Interviewer: An arginine in a loop, flanked by two aspartates, marks this site on chloramphenicol phosphotransferase from Hyphomonadaceae.

The target sequence is: MPAIVVLNGTSSAGKSSLARALQQAATRNLLHVQMDAFLGMQPRRLNNHPDAFVFRPVEGADPPEIAIETGAFCQQLLDGMRRSVKALADAGLDLVVDDVWLQGSEQQAYEALLREHTVHFVGVYASLEACEARERARGDRDLGQARWQHARVHVNARYDLEVDTTEATPAQAAEVIAKRFEL

The starting 90-residue minibinder is: GKSFEELAEEYREKLKEAVEVREKAAAGDNLEKYKEEYYDLEEELKDLFLQMVEEAESEEQRKEIRKLQDEMFLDYIEWLRVVRKKYEEQ

Folding the sequences together gives this model.
Amino acid sequence: MPAIVVLNGTSSAGKSSLARALQQAATRNLLHVQMDAFLGMQPRRLNNHPDAFVFRPVEGADPPEIAIETGAFCQQLLDGMRRSVKALADAGLDLVVDDVWLQGSEQQAYEALLREHTVHFVGVYASLEACEARERARGDRDLGQARWQHARVHVNARYDLEVDTTEATPAQAAEVIAKRFEL
Amino acid sequence: GKSFEELAEEYREKLKEAVEVREKAAAGDNLEKYKEEYYDLEEELKDLFLQMVEEAESEEQRKEIRKLQDEMFLDYIEWLRVVRKKYEEQ
């Protein structure tokens, strides 16, 4: 049976580094499915388009926060990503999925789509201070996103394992995951 | 390679260009053109940021990087407001 690991956490909690470290720690050939890769399929005219993936400043927030809103096209695209995870799993491929749960319904969608598979849900946490430092270090336009996401992406999630990357290296967190799920 | 001071000056010049693009977008009627230009400037600013980080040798230089990044972030917030307003007007 394929091994399927779904990582959820803020965009700056270190999920991509963790996924790559897990690929190295596992004996299985884990394929890294990234939400950002699917969002990157969109034509540039959809950047901040109301039908798609929109960054919005939170009015009155101090320090500044950037909220994420998803229009119907973006929701359709992300549903397509999760259906692609099912298709890959049905083909017998081992996966680590790098996702950010913005809507609150994503876990249920994975559970329904992957009901014939064993899926391991992993919560990836880091302190807000660590997340904000990583945002600044990247040099992206991503400042303020962790502050908005930090309180929101884990709400009502039910994880099989939680890892904290504040102090742990990606390799250390990956070894915990690989051991726990015999990867 | 460029010195930290040369990179910082290039960053300031590109930041001024980003402000000008935002102002044209706010005043004009060709949002998609200005979205393309702003996006390209964001990528150039990211590249300059990373080079400044690599070249920085003093705490004063690192504080300058932080200051410039904060200035760009404030402009980006205003950019997001301009884009939202333009779509609402359509």

How do they meet?

Designer: Binder helices 2 and 3 face that arginine, target R141, along with other arginines and a nonpolar patch. Nothing here is measured, as both structures and outcomes are computed predictions.

Interviewer: Every replacement is in the binder. What does E42->G do in helix 2?

Designer: Predicted binding is about the same, so the starting design stays. Glycine gives up packing and a salt bridge with target R141, which suggests that this pairing is dispensable.

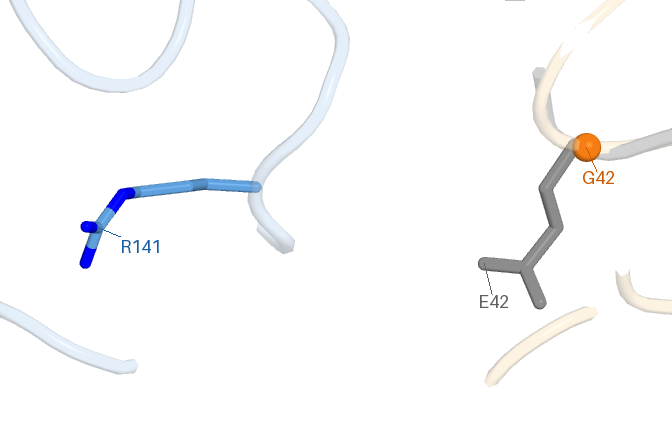
E42->G near target R141, with the old side chain gray, the new one orange and target residues blue. Each close-up shows one of several predicted models, with close polar atoms joined by dashes; some don't hold up in repeat predictions, and the text doesn't count them.

Interviewer: And E32->L + D47->E, in the same helix?

Designer: This mutant is predicted to leave binding unchanged and is not kept. Leucine rests against target R45, which the glutamate only grazed, while binder F49 loses target A137. Neither acid at position 47 makes a lasting contact.

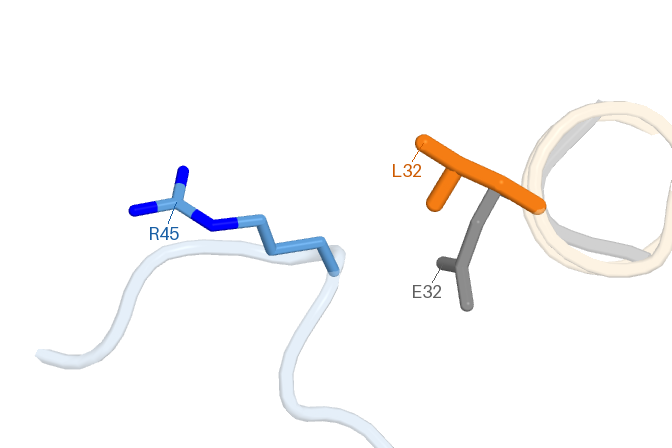
E32->L beside target R45.

Interviewer: What about E36->D, also in helix 2?

Designer: No real change in binding is predicted, and it is set aside. The shorter acid trades packing and a salt bridge with target R44 for a backbone hydrogen bond to it.

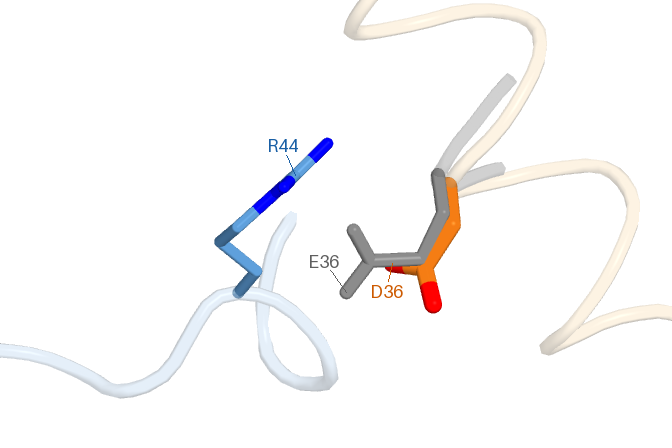
E36->D beside target R44.

Interviewer: In helix 3, how does R66->Y fare?

Designer: Expected binding stays level, so arginine remains. Tyrosine still lies against target R136 and removes a meeting of positive charges, but binder F49 loses target A137, perhaps offsetting that relief.

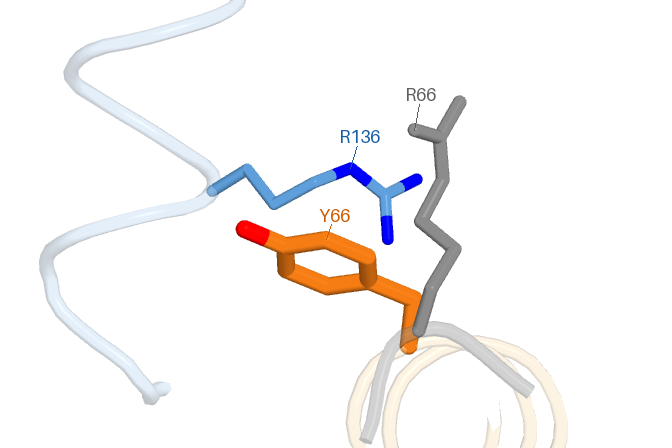
R66->Y beside target R136.

Interviewer: And R66->Q + L80->F, both in helix 3?

Designer: The pair is predicted to impair binding. Glutamine lets go of target R136. Phenylalanine keeps leucine's contacts with target F55 and P57 and adds N48 and I66, while binder K35 stops packing against target N47. Neither replacement can be blamed alone.

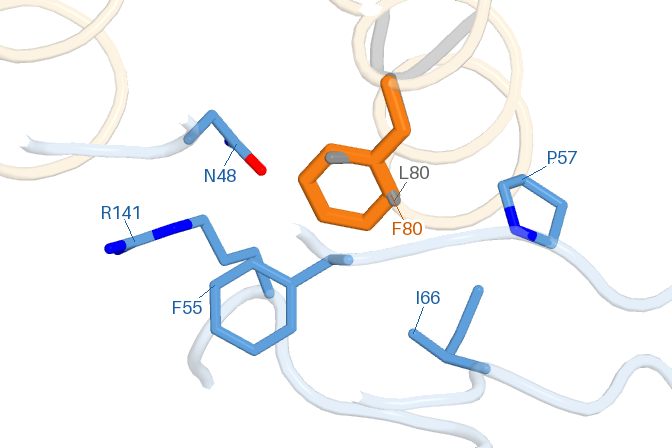
L80->F among target N48, F55, P57, I66 and R141.

Interviewer: What does L80->Q do by itself?

Designer: It is predicted to impair binding too. Glutamine still touches target F55 and P57 and hydrogen-bonds to N48. Binder I77 gains target I66, and binder K35 again loses its packing with target N47. The new bond may not repay the cost of taking an amide out of water and setting it against nonpolar rings.

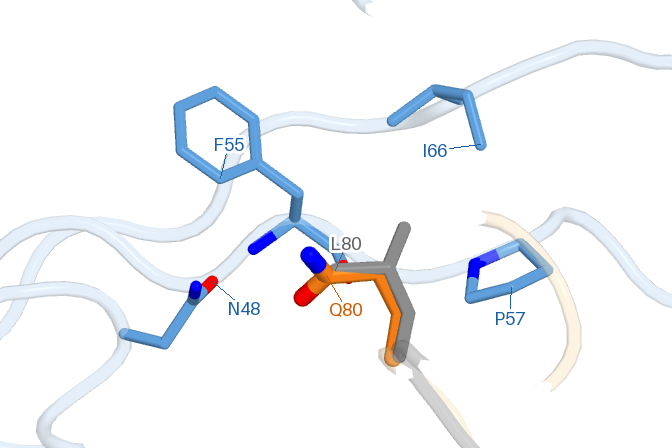
L80->Q among target N48, F55, P57 and I66.

Interviewer: What about R84->N, a turn further along?

Designer: This replacement is predicted to improve binding, giving the best design so far. Arginine sat against target R56, positive beside positive. Asparagine instead hydrogen-bonds to target N48 and the F55 backbone, so it probably helps by exchanging repulsion for a short, neutral polar contact. Binder Y76 and I77 gain target I66, and binder Y39 moves its packing from target R44 to N47. Binder K35 and I77 lose packing with target N47 and P64, respectively.

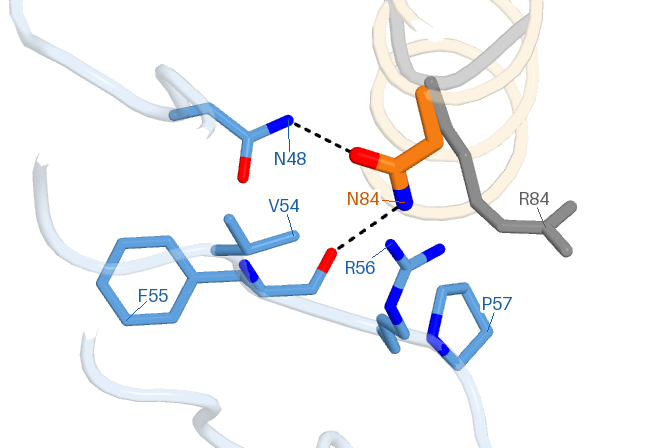
R84->N among target N48, V54, F55, R56 and P57.

Interviewer: With N84 in place, what comes of Y39->S + E88->Y, in helices 2 and 3?

Designer: Together they are predicted to impair binding. Serine hydrogen-bonds to target R44 but lacks the ring that met N47. Tyrosine at 88 replaces a salt bridge to target R56 with packing and a hydrogen bond, and binder Y76 loses target I66. Either the lost ring or the lost charge could matter.

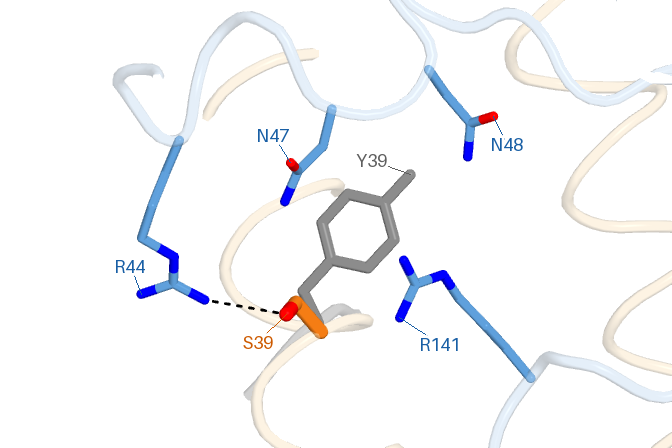
Y39->S among target R44, N47, N48 and R141.

Interviewer: And Y76->R + L80->K in helix 3?

Designer: The prediction is impaired binding. Both new side chains form salt bridges with target D142, and lysine retains F55 and P57. However, tyrosine's packing against target I66 and R141 disappears, as does leucine's against I66. Binder E42 also releases target R141, and binder E36 loses packing with target R44. The new charge pairs apparently cannot compensate.

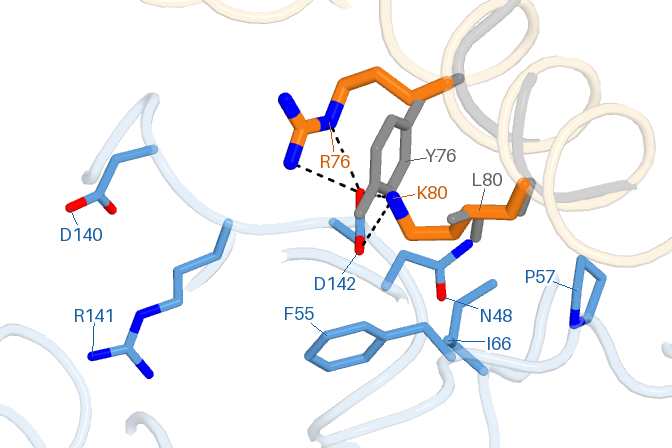
Y76->R + L80->K near target F55, P57, I66, R141 and D142.

Interviewer: How about L50->M + L80->Y, one in each helix?

Designer: Modelled binding hardly moves, so neither is retained. Methionine, like leucine, only brushes target A137 and R138. Tyrosine preserves the contacts with target F55, P57 and I66 and hydrogen-bonds to the R141 backbone. Binder I77 regains target P64, but it and Y76 lose target I66, and binder N84 loses its bond to target N48.

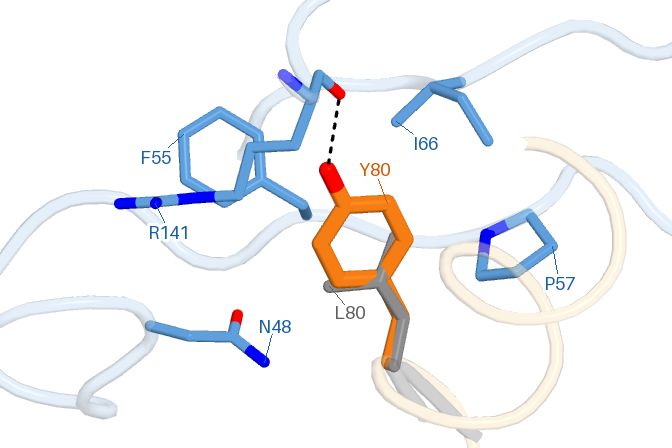
L80->Y among target N48, F55, P57, I66 and R141.

Interviewer: What happens with E36->D + E42->G together?

Designer: The combination is predicted to improve binding and joins N84 in the best design so far. Aspartate now keeps the packing and salt bridge with target R44 while adding a backbone hydrogen bond. Glycine nearly abandons target R141, but binder Y38 and M72 settle against it, possibly using the vacated room. Binder Y39 regains packing with target R44, although binder Y76 and I77 lose target I66 and binder N84 loses its bond to target N48. Each replacement was neutral in the starting design, so the gain may depend on their pairing, on N84, or on both.

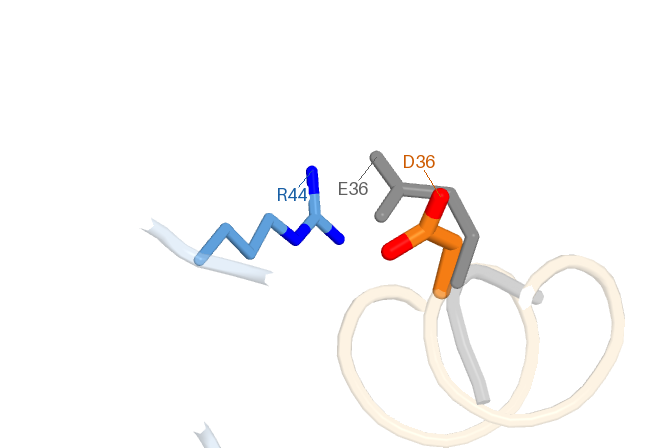
E36->D beside target R44.

Interviewer: From there, what does F73->A + I77->R do in helix 3?

Designer: It is predicted to impair binding severely. Phenylalanine covered target P64, I66 and L143, and isoleucine met P57 and P64. The mutant cannot be placed reliably on the target, so its contacts are unknown, but lost nonpolar packing is a plausible cause.

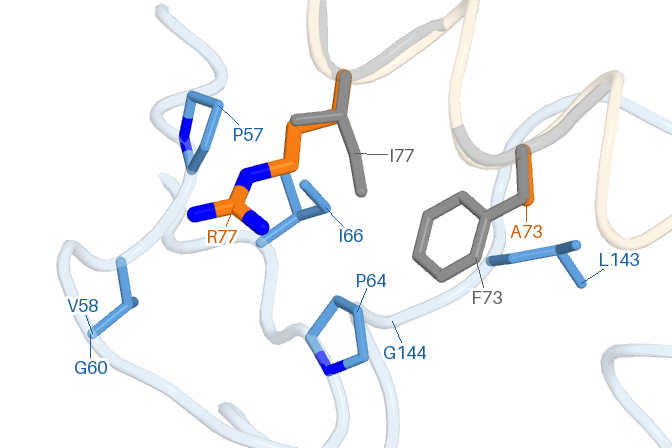
F73->A + I77->R laid onto the earlier design's pose, near target P57, P64, I66 and L143.

Interviewer: And I77->R alone?

Designer: Again, predicted binding is greatly impaired, with no dependable bound arrangement. A long, charged side chain probably suits target P57 and P64 poorly. This replacement suffices for a large loss, leaving the effect of F73->A unresolved.

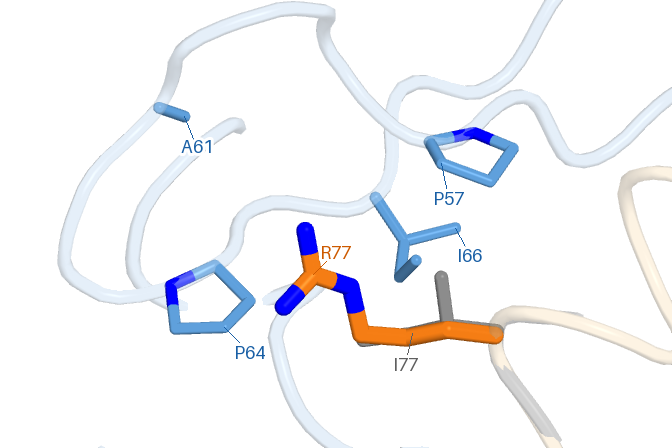
I77->R laid onto the earlier design's pose, near target P57, A61, P64 and I66.

Interviewer: What about L50->H in helix 2?

Designer: Binding is expected to stay much the same, and leucine remains. Histidine turns a glancing contact into a hydrogen bond to the backbone of target R138, which may merely replace a bond to water.

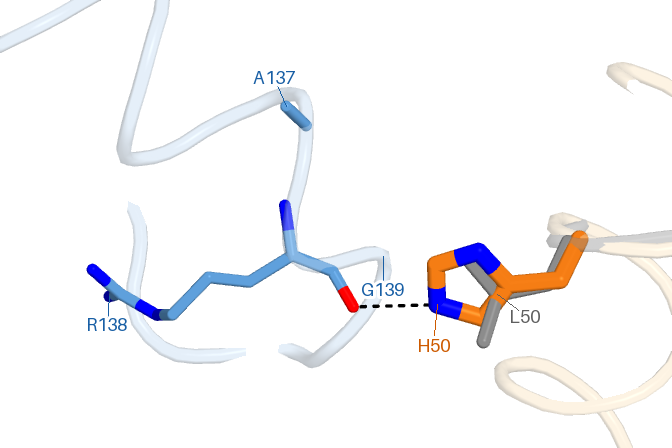
L50->H beside target A137, R138 and G139.

Interviewer: And M72->V + E88->A in helix 3?

Designer: This mutant is predicted to impair binding. Valine still touches target R141, but alanine drops the salt bridge to target R56, and binder D36 loses its bridge to target R44. Those losses may outweigh a new bridge from binder K46 to target D140 and packing from binder Y76 to target D142.

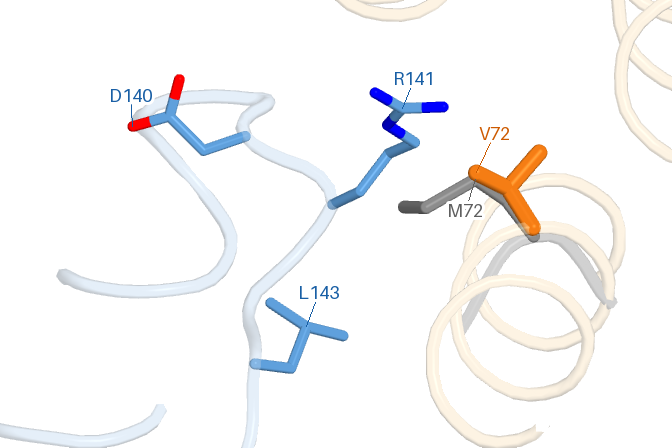
M72->V beside target D140, R141 and L143.

Interviewer: Which design is best overall?

Designer: The one carrying E36->D + E42->G + R84->N, which is predicted to improve binding greatly over the start and has a confidently modelled interface.

Its sequence is: GKSFEELAEEYREKLKEAVEVREKAAAGDNLEKYKDEYYDLGEELKDLFLQMVEEAESEEQRKEIRKLQDEMFLDYIEWLRVVNKKYEEQ

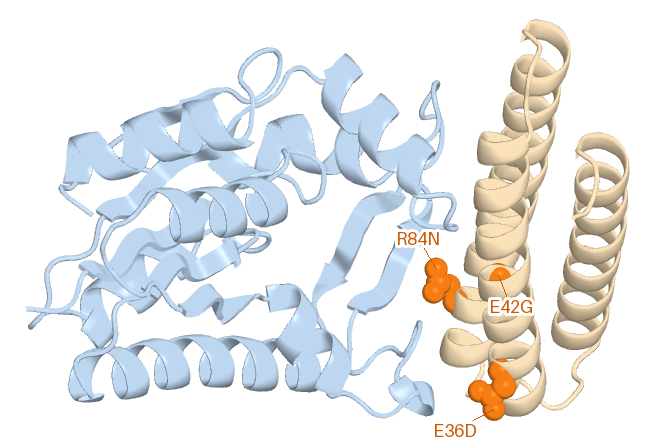
The final complex, with the target pale blue, the binder pale orange and side chains that differ from the start as orange spheres.

Interviewer: What does this target want from a binder?

Designer: The predictions favor a nonpolar face on helix 3, with binder F73, I77 and L80 covering target F55, P57, P64, I66 and L143. Around it, they favor acids at binder 36 and 40 facing target R44, an acid at 88 facing target R56, and a small neutral amide at 84. Glycine at 42 is favored alongside D36 and N84, with binder Y38, M72 and Y76 lying against target R141.

They disfavor arginine at binder 77 or 84 and glutamine at 80. Extra hydrogen bonds or salt bridges do not by themselves promise better predicted binding, especially when they bring polar groups into the nonpolar patch.